Biochemist: The starting design is an 83-residue minibinder against a bacterial YdhG-like domain-containing protein.

Target: MEERKQIFYQIKSLMKKYEPSLVARSDFDSRYELWSEKEIEIDGRKRKEFYFAGLIIQSNYVGFYFMPIYTDASLKDIFESELLSTLKGKSCFHIKKLDKKLLTQIKKSLEIGFKLYKKRGWV

Starting design: GKKKRAELLWSTMAKLANVFDEDPSFSKEAVEHFYDIQDTAIYANATGDKEVLKKAERKLRKLKRLAKDSKKVRDLVDEYLGS

The predicted pose of the binder on its target:
Amino acid sequence: MEERKQIFYQIKSLMKKYEPSLVARSDFDSRYELWSEKEIEIDGRKRKEFYFAGLIIQSNYVGFYFMPIYTDASLKDIFESELLSTLKGKSCFHIKKLDKKLLTQIKKSLEIGFKLYKKRGWV
Amino acid sequence: GKKKRAELLWSTMAKLANVFDEDPSFSKEAVEHFYDIQDTAIYANATGDKEVLKKAERKLRKLKRLAKDSKKVRDLVDEYLGS
């Protein structure tokens, strides 16, 4: 529990700098989720919101849920092996241990994902 | 509406994640299928896309079959589908 709380807050501290461009619609001790609230169009459909990334403390890991890699699988070609090794499915990273190398990779993934969202007009 | 249904799905997925995480007896196929649903559900939540939501619900019915020995999985999936 204490290690997962430490992991959660270390990653949250990286994500906080994207506020207020992204809005924290969940901001609890165990859950932090960032959304764009810009009016956008995805696949011909208007949206008033779109998910960017989230953290949820689960029983045995911190879930890092990262929409950019779901929307653009080519991001897997530039993410590094420690981060990719935690990936379950296409967009859900299960973080059980966090060292400085992995934290740096998460920081880079957030920067890349945010730039992608800006390029697409989603934020 | 569809936004609330997608939010309920995502909340249900968080509960299912704990069930799969706490019980190592699930087959590899069930676990991998759960991860695929997780991806589908977060995209349904992110977009409110009705067809993506329907796809996630079909995948949940398959999850029940793959994890048929788990009362917890059955109960959570049935609760969501019946709501």

How does it sit?

Structural biologist: Every structure and binding outcome here is computed, not measured. The binder's first helix places W10 against target E33 and Y65, and N18 at target S59. Its second helix rests I42, Y43 and A46 on a patch formed by target F50, Y51 and M67, while D39 hydrogen-bonds to the target loop at K90 and S91.

Biochemist: What does the binder swap S11->N do?

Structural biologist: S11, on the first helix, has no consistent contact with the target. Predicted binding is greatly improved. Asparagine hydrogen-bonds to target R31, probably because its amide reaches farther than serine's hydroxyl. This variant becomes the parent, the design on which further swaps are made.

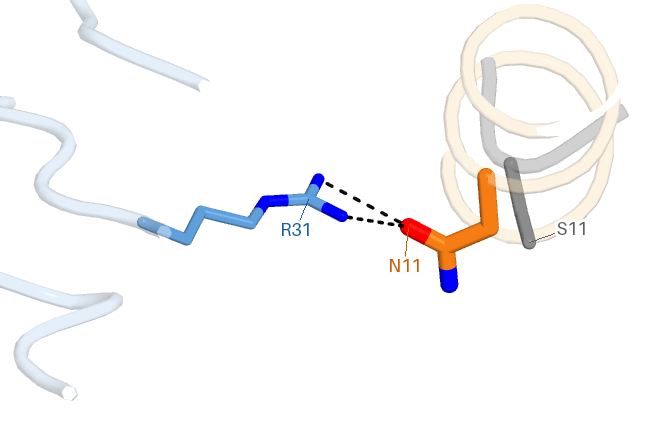
Binder swap S11->N beside target R31, with the old side chain gray, the new one orange and target residues blue. The close-ups each come from a single predicted structure, whose polar contacts are dashed; the text counts only contacts that most of the models share.

Biochemist: And N18->V, farther along that helix?

Structural biologist: N18 hydrogen-bonds to the backbone and side chain of target S59. The swap is computed to be strongly unfavorable. Valine touches S59, but its side chain cannot form those bonds, which likely explains the cost. Binder W10 also loses its bond to target E33. N18 stays.

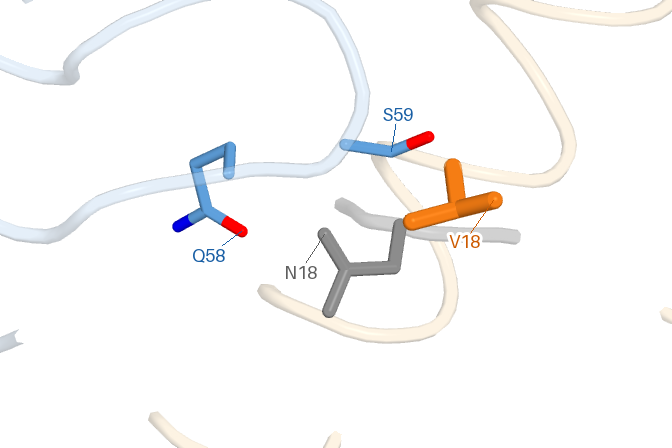
Binder swap N18->V with target Q58 and S59.

Biochemist: What about I42->L on the second helix?

Structural biologist: Binder I42 lies against target Y51, Y65 and M67. Predicted binding is improved, and L42 joins the parent. Leucine touches the same residues, so its different branching may simply fit better. Elsewhere, the backbone of binder A14 gains a hydrogen bond to target Q58, while binder D21 loses its bonds to target N60.

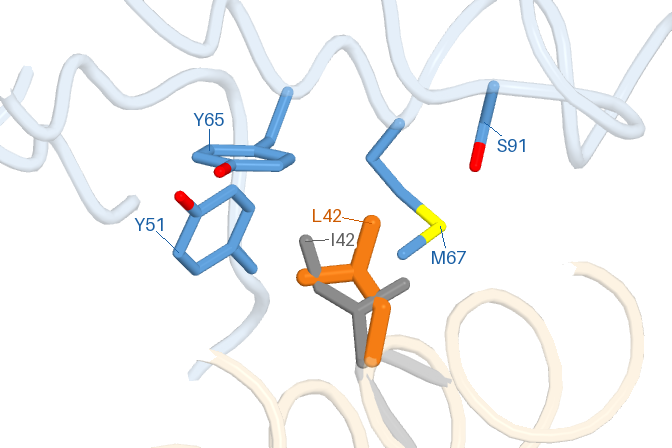
Binder swap I42->L with target Y51, Y65, M67 and S91.

Biochemist: How does D39->Q fare?

Structural biologist: D39 touches target Y70 and K90, and hydrogen-bonds to the K90 and S91 backbone and the S91 hydroxyl. Predicted binding is sharply reduced. Glutamine keeps all these contacts, so they don't explain the result. Perhaps a short, negatively charged side chain suits this lysine-bearing loop better. The parent keeps D39.

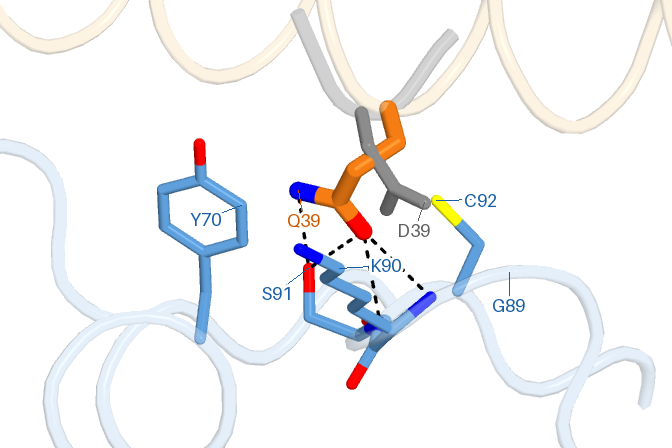
Binder swap D39->Q with target Y70, K90 and S91.

Biochemist: And D49->E, in the binder loop after the second helix?

Structural biologist: D49 forms salt bridges with target R45 and R47. This swap is computed to be unfavorable. Glutamate touches both arginines but bridges only to R47, suggesting that the extra methylene misplaces the charge. Aspartate stays.

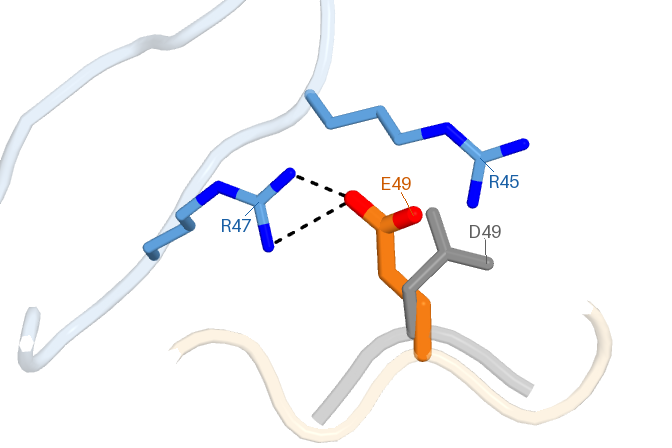
Binder swap D49->E with target R45 and R47.

Biochemist: Back on the second helix, what happens with A46->I?

Structural biologist: A46 nestles against target F50 and Y51. Predicted binding is greatly reduced, so the parent stands. Isoleucine adds contact with target M67, but binder Y43 loses touch with target F50 and M67. The added bulk probably displaces that neighbor.

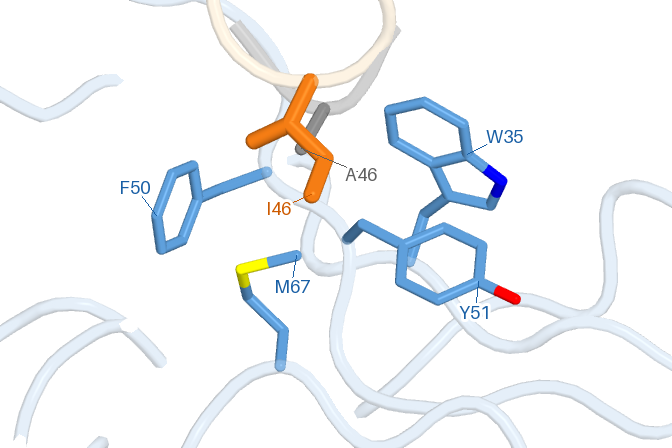
Binder swap A46->I with target F50, Y51 and M67.

Biochemist: And A46->V?

Structural biologist: Replacing the same methyl against target F50 and Y51 is again computed to be strongly unfavorable. Valine reaches target M67, and its backbone bonds to target R47, yet binder Y43 loses the same packing. Even a small branched side chain seems to crowd this spot, and alanine remains.

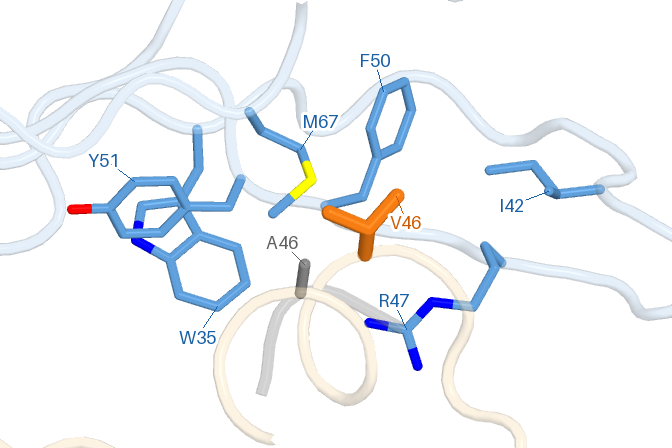
Binder swap A46->V with target R47, F50, Y51 and M67.

Biochemist: What does A17->L do on the first helix?

Structural biologist: A17 only grazes target Q58 and Y61. Predicted binding is much reduced, and the variant is dropped. Leucine settles against both, but binder W10, A14 and N18 lose hydrogen bonds to the target. Filling this space may push the helix out of position.

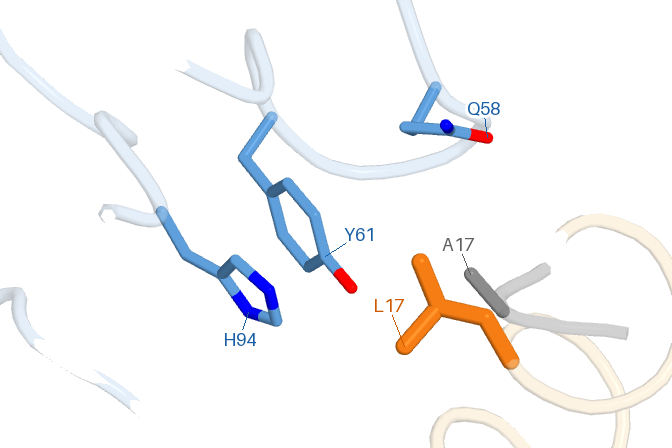
Binder swap A17->L with target Q58, Y61 and H94.

Biochemist: How about N18->T?

Structural biologist: In this parent, N18 touches target Q58 as well as bonding to target S59. Threonine is computed to be unfavorable. It hydrogen-bonds to Q58 but gives up S59. As with valine, the missing S59 bonds look responsible, so asparagine is retained.

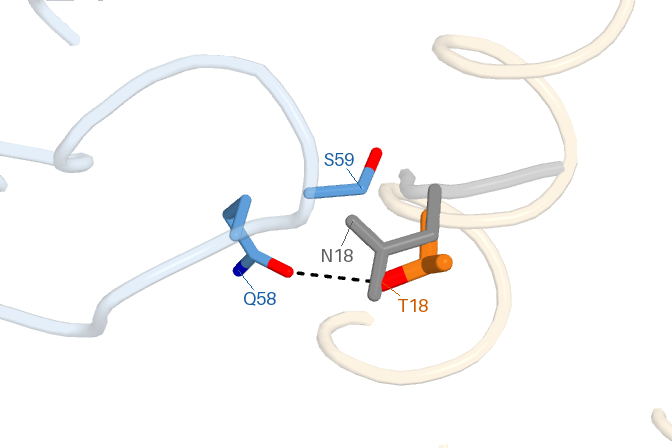
Binder swap N18->T with target Q58 and S59.

Biochemist: What comes of A46->Y?

Structural biologist: The parent's alanine sits on target F50 and Y51. With tyrosine, predicted binding is greatly reduced. The ring leaves F50, lies against target E33, W35 and Y51, and hydrogen-bonds to target R31 and E33, while binder W10 loses its E33 bond. The new contacts apparently cannot offset putting a large residue in a tight site. A46 stays.

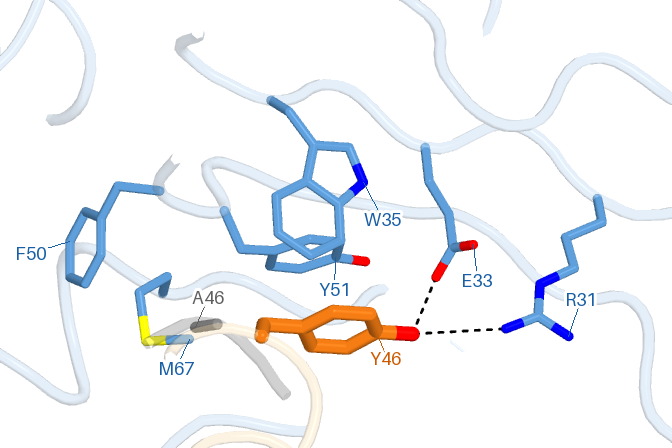
Binder swap A46->Y with target R31, E33, W35, F50 and Y51.

Biochemist: And A17->E?

Structural biologist: Alanine there just brushes target Q58 and Y61. The swap is computed to be unfavorable and is set aside. Glutamate hydrogen-bonds to target Q58, Y61, Y65 and H94, so contacts alone don't account for it. Partly burying a charge may be costly, and the leucine variant suggests that size matters too.

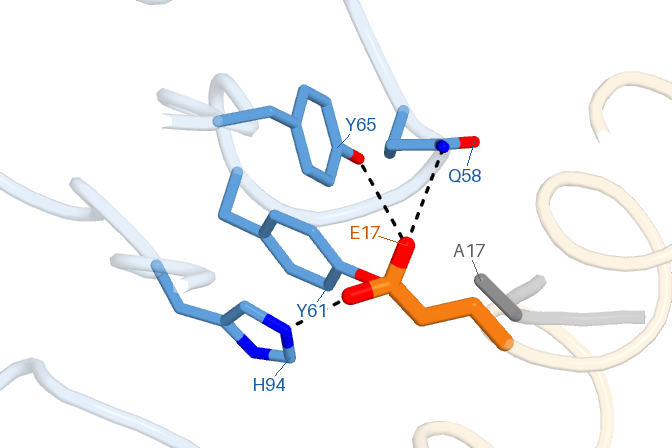
Binder swap A17->E with target Q58, Y61, Y65 and H94.

Biochemist: What about D39->I?

Structural biologist: D39 bonds to the target loop at K90 and S91 and touches target Y70. Predicted binding is sharply reduced. Isoleucine keeps only the Y70 contact, presumably because a hydrocarbon offers the loop no hydrogen-bond partner. The parent stands.

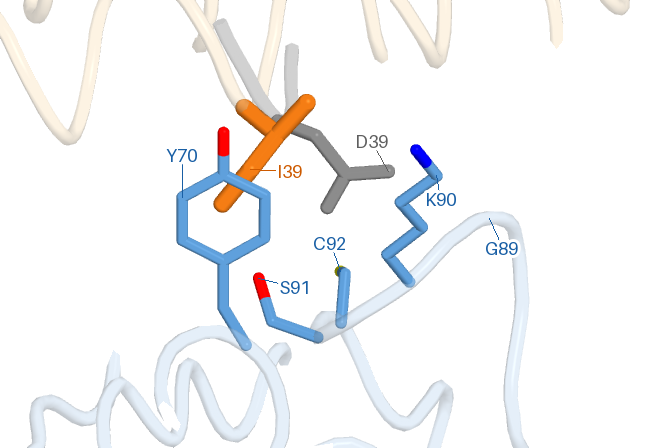
Binder swap D39->I with target Y70, K90 and S91.

Biochemist: Next door, how does Q38->L fare?

Structural biologist: Q38 rests against target C92. Predicted binding is reduced, so glutamine remains. Leucine touches C92 too, and the contacts offer no clear reason for the difference.

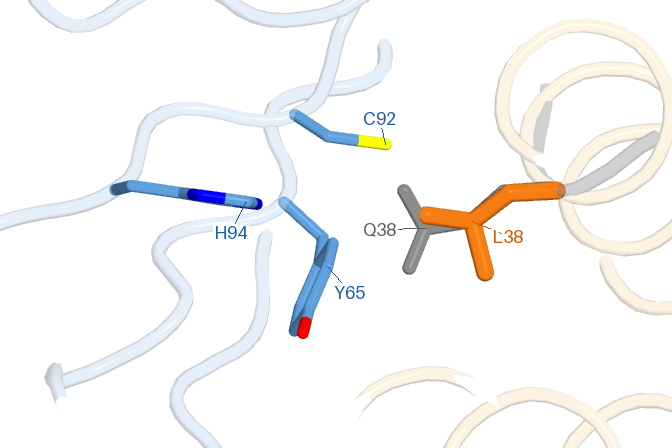
Binder swap Q38->L with target Y65, C92 and H94.

Biochemist: And N45->Y, on the same helix?

Structural biologist: N45 touches target W35. This swap is computed to be favorable, and Y45 enters the parent. Tyrosine keeps W35, adds packing against target E33 and Y51, and hydrogen-bonds to target R31 and E33. Tyrosine at binder position 46 has these same partners, but here A46 is preserved and W10 keeps its bond. Position 45 probably has the room for a ring.

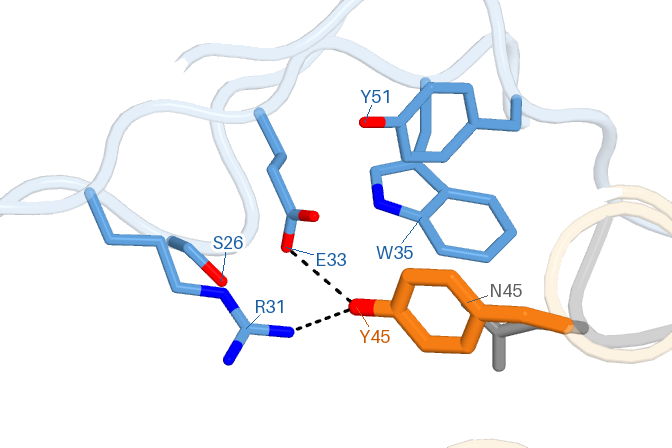
Binder swap N45->Y with target R31, E33, W35 and Y51.

Biochemist: What does Q38->F do?

Structural biologist: Q38 still leans on target C92. Predicted binding is essentially unchanged. Phenylalanine touches target Y65 as well as C92, and binder Y35 gains a hydrogen bond to target H94, without evident net benefit. The swap is not carried forward.

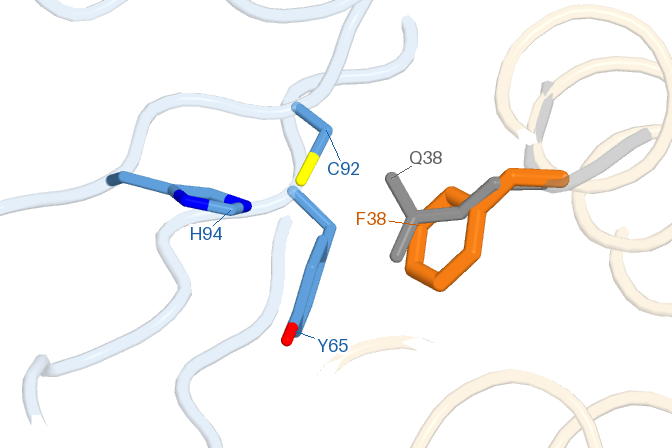
Binder swap Q38->F with target Y65, C92 and H94.

Biochemist: And Q38->M?

Structural biologist: Replacing that glutamine beside target C92 leaves predicted binding about the same. Methionine also spans target Y65 and C92, which suggests that extra nonpolar contact here is worth little. The parent keeps Q38.

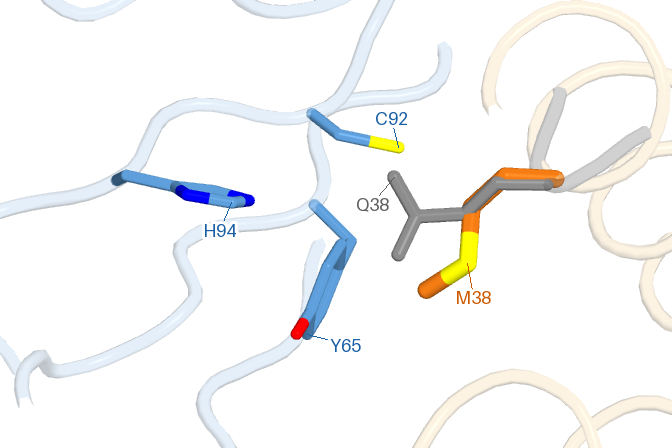
Binder swap Q38->M with target Y65, C92 and H94.

Biochemist: Which variant is best overall?

Structural biologist: The one combining S11->N, I42->L and N45->Y, whose predicted binding is greatly improved over the start.

Its sequence: GKKKRAELLWNTMAKLANVFDEDPSFSKEAVEHFYDIQDTALYAYATGDKEVLKKAERKLRKLKRLAKDSKKVRDLVDEYLGS

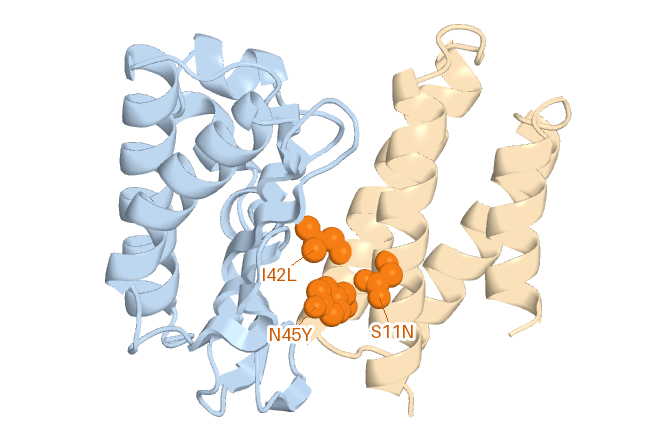
The whole final complex, with the target pale blue, the binder pale orange and side chains that differ from the start as orange spheres.

Biochemist: So what does this target want from a binder?

Structural biologist: On the binder's second helix, the predictions favor leucine at 42 against target Y51 and M67, and tyrosine at 45, with its ring on target W35 and its hydroxyl at target R31 and E33. Alanine at 46 appears to leave room for binder Y43 on target F50 and M67.

Around that core, they favor polar side chains of a particular reach: asparagine at 11 for target R31, asparagine at 18 for target S59, aspartate at 39 for target K90 and S91, and aspartate at 49 for target R45 and R47. Binder position 38 accepts glutamine, phenylalanine or methionine, though leucine fares worse.

They argue against enlarging the binder's alanines at 17 and 46, exchanging N18 for a short branched residue, removing the charge at 39 or lengthening the acid at 49. In these models, added contacts alone don't make a better design, especially when neighboring residues lose theirs.